Client: The target is TEN1, a telomere capping protein from Sordariomycetes fungi, with this sequence: MSRGPLPTQLCLLSDLLSKSPGAKVRFLGCVTSYSTVSAVLTLKHDFPQGSNVTALVDVSLLLETLKSAETSIGEWVNVIGYVTPAPSGTRTRGTSRNPQNVAIQALLLYSAGPLNVQRYETNFGAD

The starting design is an 81-residue minibinder: MTLEELEELRAHPTLENQRRFVRYLRRELARYERQGIGPENRRYDFIFLFLEAWGESDAEERQALFRGAVEQMIAWARRDQ

The two are predicted to dock like this:
Amino acid sequence: MSRGPLPTQLCLLSDLLSKSPGAKVRFLGCVTSYSTVSAVLTLKHDFPQGSNVTALVDVSLLLETLKSAETSIGEWVNVIGYVTPAPSGTRTRGTSRNPQNVAIQALLLYSAGPLNVQRYETNFGAD
Amino acid sequence: MTLEELEELRAHPTLENQRRFVRYLRRELARYERQGIGPENRRYDFIFLFLEAWGESDAEERQALFRGAVEQMIAWARRDQ
């Protein structure tokens, strides 16, 4: 029997495109850039290989607690938050834009610590 | 829980202190709910999401979650002083 509030959806970063705005998500990503001006952390996780999904993670609510290790390029971090609407004016037709970006409002962000990425991927890619 | 107590939990991230922190957050969530505060409130939502993730995590992930969440609670405790 199903009951209770909506759970946080543990998913691959590549699966974020399938989530509706407002969905609660938890995912792992690797930092590829950080903008202190916009407070946006850019995360990628190329799994399955060939995935070209980028999470644009708004960390403005976390600025007092973010550490340099969590914003360093190449660092693996976990994000818990909400999928937010795509920026206004985004087009997929007749432009060079690629709709593989997903906007996330972060409420929790933490270093993966001694993470084995291959083991993490095995849990999702288990056949 | 006081700022000093939160700082003690941060300094000594033992399993016992992680459990103390979780119990504290469960009490805080219940307090919010008695006050009619729900997921539209950022602090409620943070605590709810933390407790959900905690329940679904193994020991290694729990320690990482704990470190992040205790820092946030300390930051809020400082602002409330």

How does it sit?

Consultant: Its third and fourth helices lie across the target's strands, around I80, L107 and Y110, and reach the target's N-terminal loop and the stretch from L61 to K67. Every structure and outcome here is computed, with no experimental confirmation.

Client: The opening round is R79->A, in helix 4, where the arginine forms a salt bridge with target E64. How does binding shift, if at all?

Consultant: Predicted binding hardly shifts, so the starting design remains the working design. The variant has no reliable pose, but the salt bridge seems dispensable.

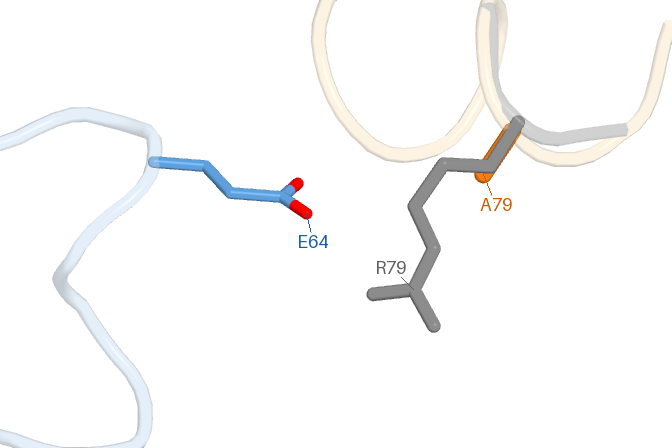
R79->A beside target E64, with the old side chain gray, the new one orange and target residues blue. These views use one predicted model apiece and draw its polar contacts as dashes; the description keeps to bonds found in a majority of the models.

Client: R42, in helix 3, lies against target L61 and hydrogen-bonds to its backbone. Would R42->E bind less well?

Consultant: Yes, less well, by prediction. The pose is uncertain, but glutamate may cover that leucine poorly, and it brings negative charge toward target E64.

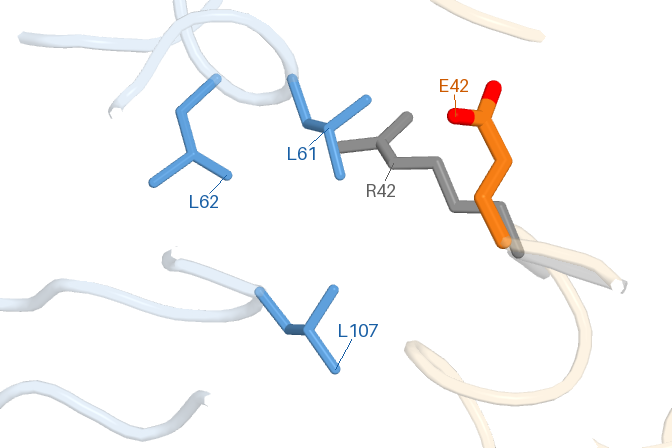
R42->E near target L61, L62 and L107.

Client: L49, in helix 3, rests on target I80 and L107. Were the binder to carry L49->F with R79->Q, at the E64 salt bridge, how would it fare?

Consultant: Likely worse, with no dependable pose. Since alanine is tolerated at 79, I suspect the phenylalanine crowds the strands, though this pair doesn't isolate it.

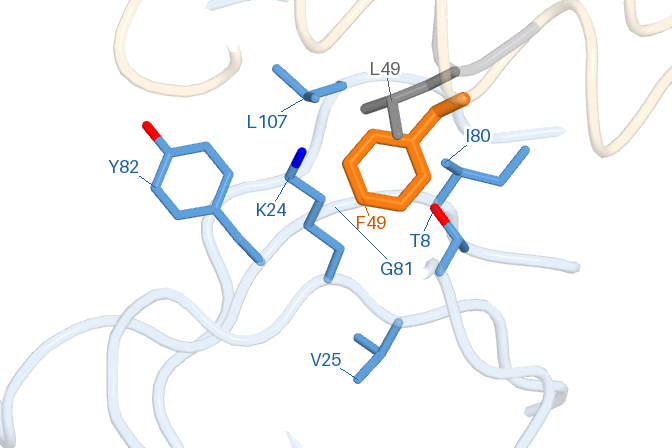
L49->F among target K24, I80, Y82 and L107.

Client: Loop residue S57 hydrogen-bonds to target R26. Describe how S57->Q binds.

Consultant: More weakly, the prediction says. Its placement is unresolved, but glutamine may be too long to make serine's close hydrogen bond.

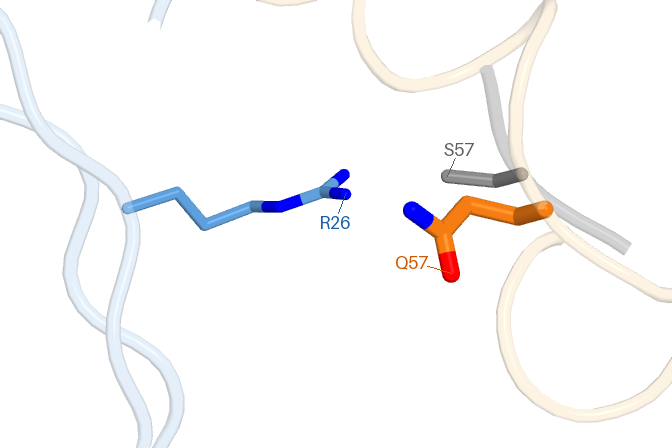
S57->Q beside target R26.

Client: A53, in helix 3, grazes target R26 and I80, while A64, in helix 4, rests on target Y110. How does binding shift with A53->L and A64->T?

Consultant: Downward, as modelled. Leucine may lack room, or branched threonine may suit the helix poorly. Without a trustworthy pose or separate mutations, I can't assign blame.

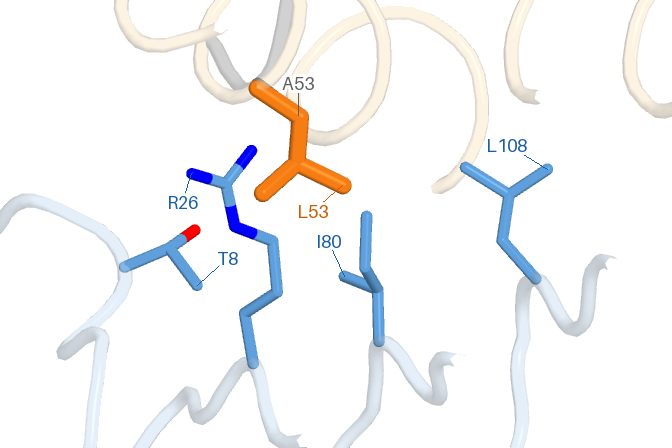
A53->L laid onto the earlier design's pose, near target R26 and I80.

Client: E52, in helix 3, hydrogen-bonds to target T8, including its backbone, and L65, in helix 4, leans on target Y110. Would E52->D with L65->F bind less well?

Consultant: Yes, it is expected to, and no firm pose emerges. Aspartate keeps the charge but may fall short of T8, and phenylalanine may fit badly against Y110.

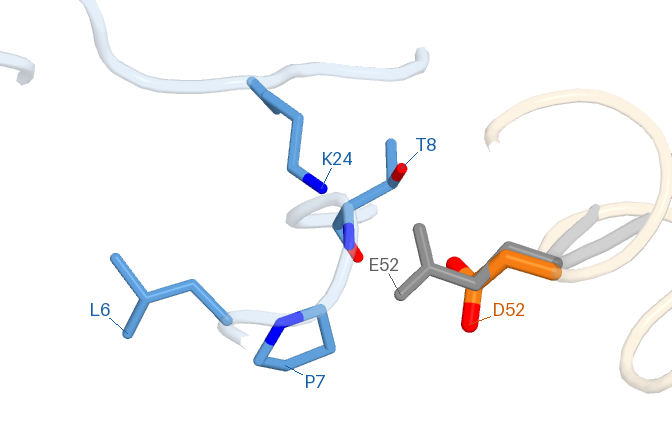
E52->D laid onto the earlier design's pose, near target P7, T8 and K24.

Client: F48, in helix 3, covers target P5. E71, in helix 4, touches target T65 and forms a salt bridge with K67. How would F48->M with E71->L fare?

Consultant: Likely worse. The geometry is uncertain, but the pair gives up both a ring against proline and a charge partner for lysine. Either loss could matter.

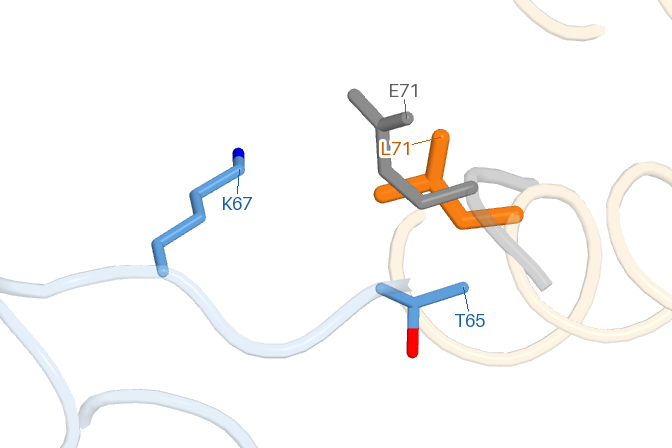
E71->L beside target T65 and K67.

Client: E61, in helix 4, forms a salt bridge with target R26 and both touches and hydrogen-bonds to Y110. Describe binding with E61->F plus E52->V, at the T8 contact.

Consultant: It is computed to be weaker, without a convincing pose. Neither hydrophobic side chain can make the glutamates' polar bonds, which plausibly explains the drop.

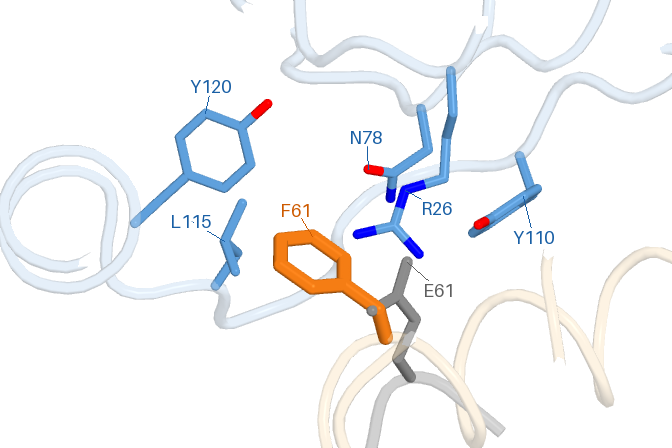
E61->F near target R26, N78 and Y110.

Client: Q72, in helix 4, only brushes target L61, L62 and T65. How does binding shift with Q72->F plus L65->F, against target Y110?

Consultant: The prediction shifts downward, and the pose is unsettled. Both pairs containing F65 fare worse, which casts suspicion on that ring without isolating it.

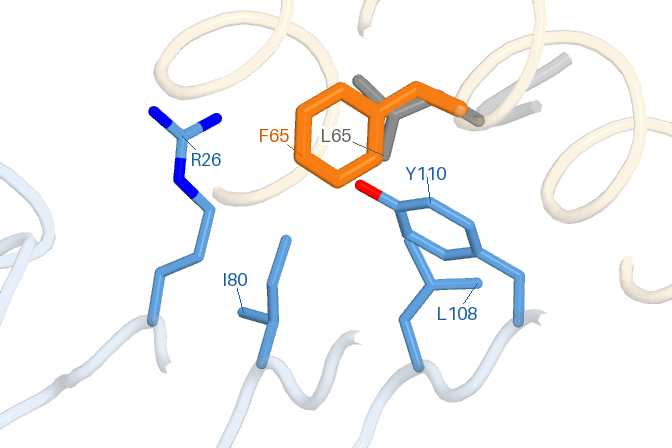
L65->F near target R26, I80, L108 and Y110.

Client: Would L49->T, replacing the leucine on target I80 and L107, bind less well?

Consultant: No, it is predicted to bind far better, and becomes the working design. Threonine keeps both contacts, adds target L108 and K24, and hydrogen-bonds to that lysine, although binder E61 loses its hydrogen bond to Y110. The site apparently suits a small side chain offering a methyl to the hydrophobic residues and a hydroxyl to the lysine.

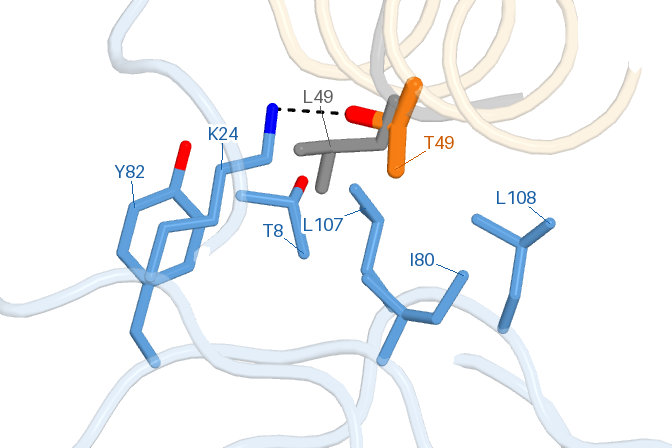
L49->T among target K24, I80, L107 and L108.

Client: E52 now touches target P7 as well as hydrogen-bonding to T8. Were the binder to carry E52->I, how would it fare?

Consultant: Likely worse than the working design. Isoleucine makes no lasting target contact. With this mutation standing alone, the case is stronger that glutamate's hydrogen bonds help hold the target's loop.

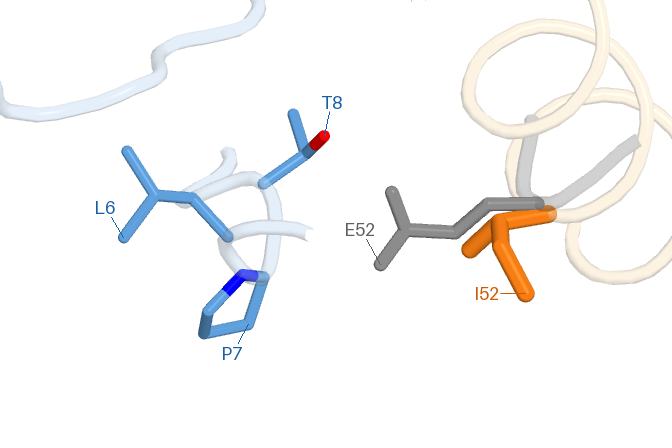
E52->I beside target L6, P7 and T8.

Client: A75, in helix 4, lightly touches target E64 and T65. Describe how A75->P binds.

Consultant: More weakly, in the model. Proline settles against both residues, and binder E61 regains its packing and hydrogen bond with target Y110, so the contacts don't explain the loss. Proline may strain the helix, since it has no backbone NH to donate.

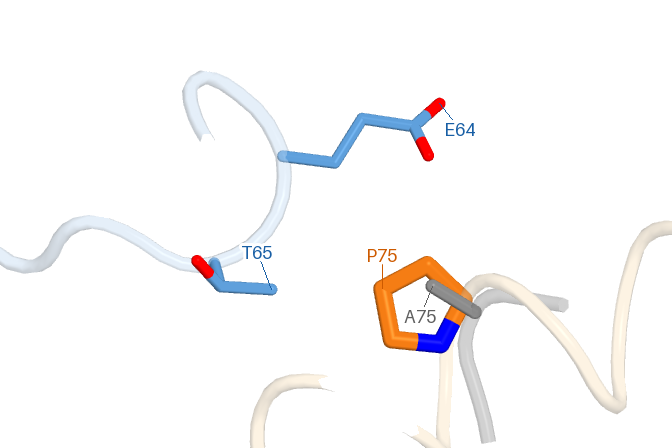
A75->P beside target E64 and T65.

Client: How does binding shift with A64->Q, replacing the alanine on target Y110?

Consultant: Predicted binding shifts upward, and Q64 joins T49 in the working design. Glutamine lies against target G113 instead, and its length probably lets it reach that loop. Elsewhere, binder D45 gains contact with target L107, and binder E61 again packs against and hydrogen-bonds to Y110.

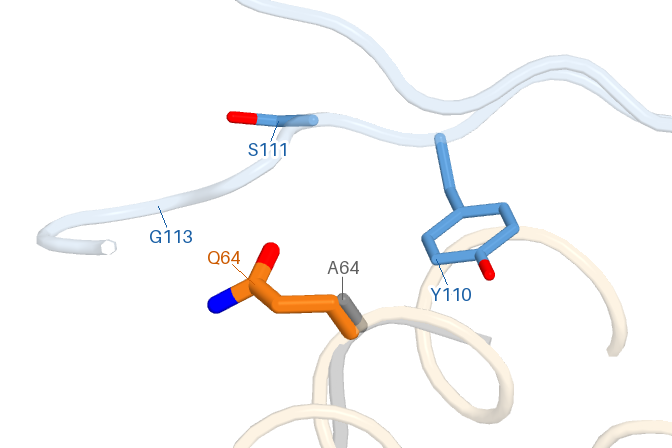
A64->Q near target Y110, S111 and G113.

Client: Would S57->W, replacing the serine bonded to target R26, bind less well?

Consultant: Yes, far less well, by prediction. Tryptophan lies against R26 but loses the hydrogen bond. Taken with glutamine's result, this suggests the loop needs a small polar residue here.

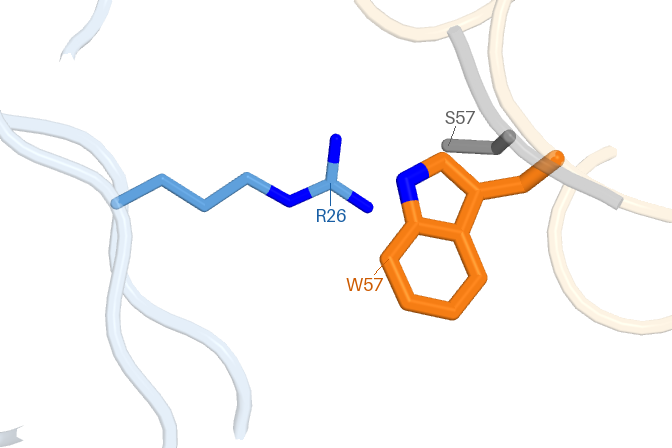
S57->W beside target R26.

Client: F48 covers target P5, while G68, in helix 4, has no regular target contact. How would F48->Y with G68->A fare?

Consultant: Likely better, and both mutations enter the working design. Tyrosine keeps a ring on P5 and alanine reaches target Y110, though binder T49 loses touch with L108. Alanine may fill a gap and steady the helix, but the credit belongs to the pair.

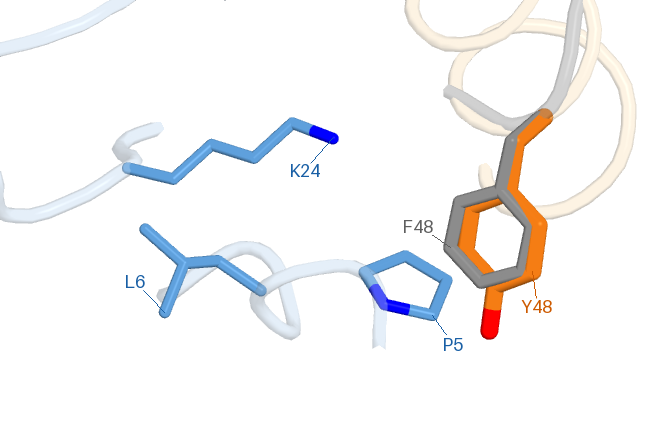
F48->Y near target P5, L6 and K24.

Client: Describe binding with E52->S and L65->R, replacing the glutamate bonded to target T8 and the leucine on target Y110.

Consultant: It is predicted to be far weaker, with no credible pose. Serine is probably too short to reach T8, and arginine puts positive charge near target R26. Their shares can't be separated.

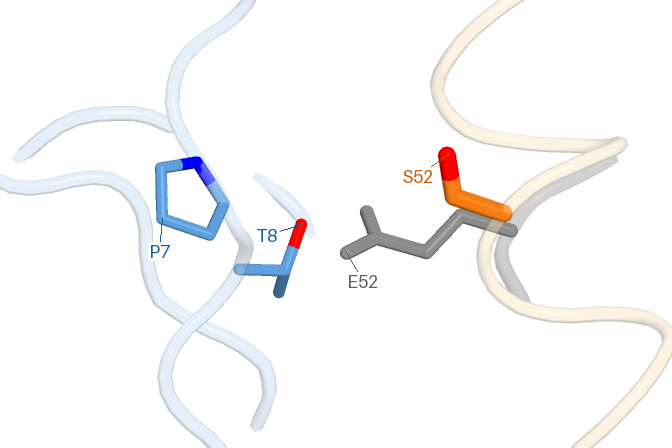
E52->S laid onto the earlier design's pose, near target P7 and T8.

Client: Loop residue G38 has no consistent target contact, and R42 still touches target L61 and bonds to its backbone. How does binding shift with G38->Q and R42->W?

Consultant: The prediction stays about level, so neither is kept. Q38 also finds no steady partner, while W42 rests on L61 without the hydrogen bond. Binder D45 gains packing on target P5, and binder E52 on P7 and T8. These gains may compensate, or covering L61 may matter more than bonding to it.

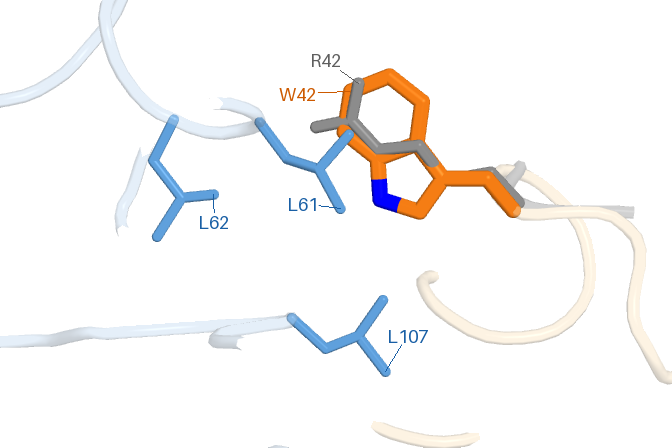
R42->W near target L61, L62 and L107.

Client: Which design is best overall?

Consultant: The one carrying F48->Y, L49->T, A64->Q and G68->A. It is predicted to bind far better than the start, with a confidently modelled interface. Its sequence is: MTLEELEELRAHPTLENQRRFVRYLRRELARYERQGIGPENRRYDFIYTFLEAWGESDAEERQQLFRAAVEQMIAWARRDQ

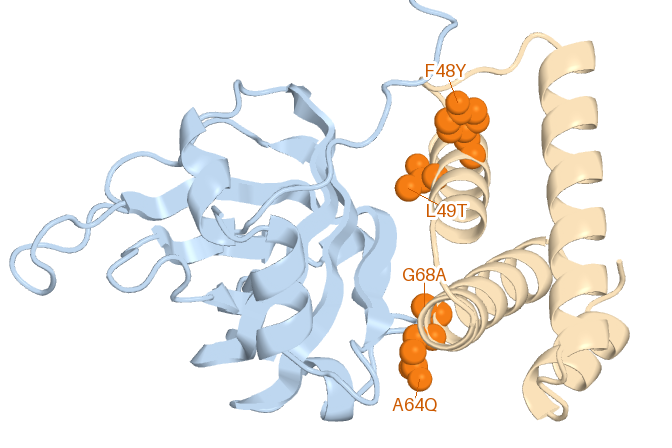
The final complex, with the target pale blue, the binder pale orange and side chains that differ from the start as orange spheres.

Client: So what does this target want from a binder?

Consultant: The predictions favor small, partly polar threonine at binder position 49, where target K24 meets I80 and L107. Around it, they favor glutamate at 52 for target T8, serine at 57 for R26, and long glutamine at 64 for G113. Binder D45 and F46 also sit on the strands, but their importance is untested.

With evidence only from paired mutations, they favor an aromatic ring at 48 on target P5, glutamate at 61 for R26 and Y110, leucine at 65 and alanine at 68 against Y110, and glutamate at 71 for K67. Position 42 seems to want a large side chain over target L61, while the salt bridge from 79 looks optional.

They argue against glutamate at 42, larger residues at 57, shorter or hydrophobic ones at 52, and proline at 75, and more tentatively against phenylalanine at 49 or 65.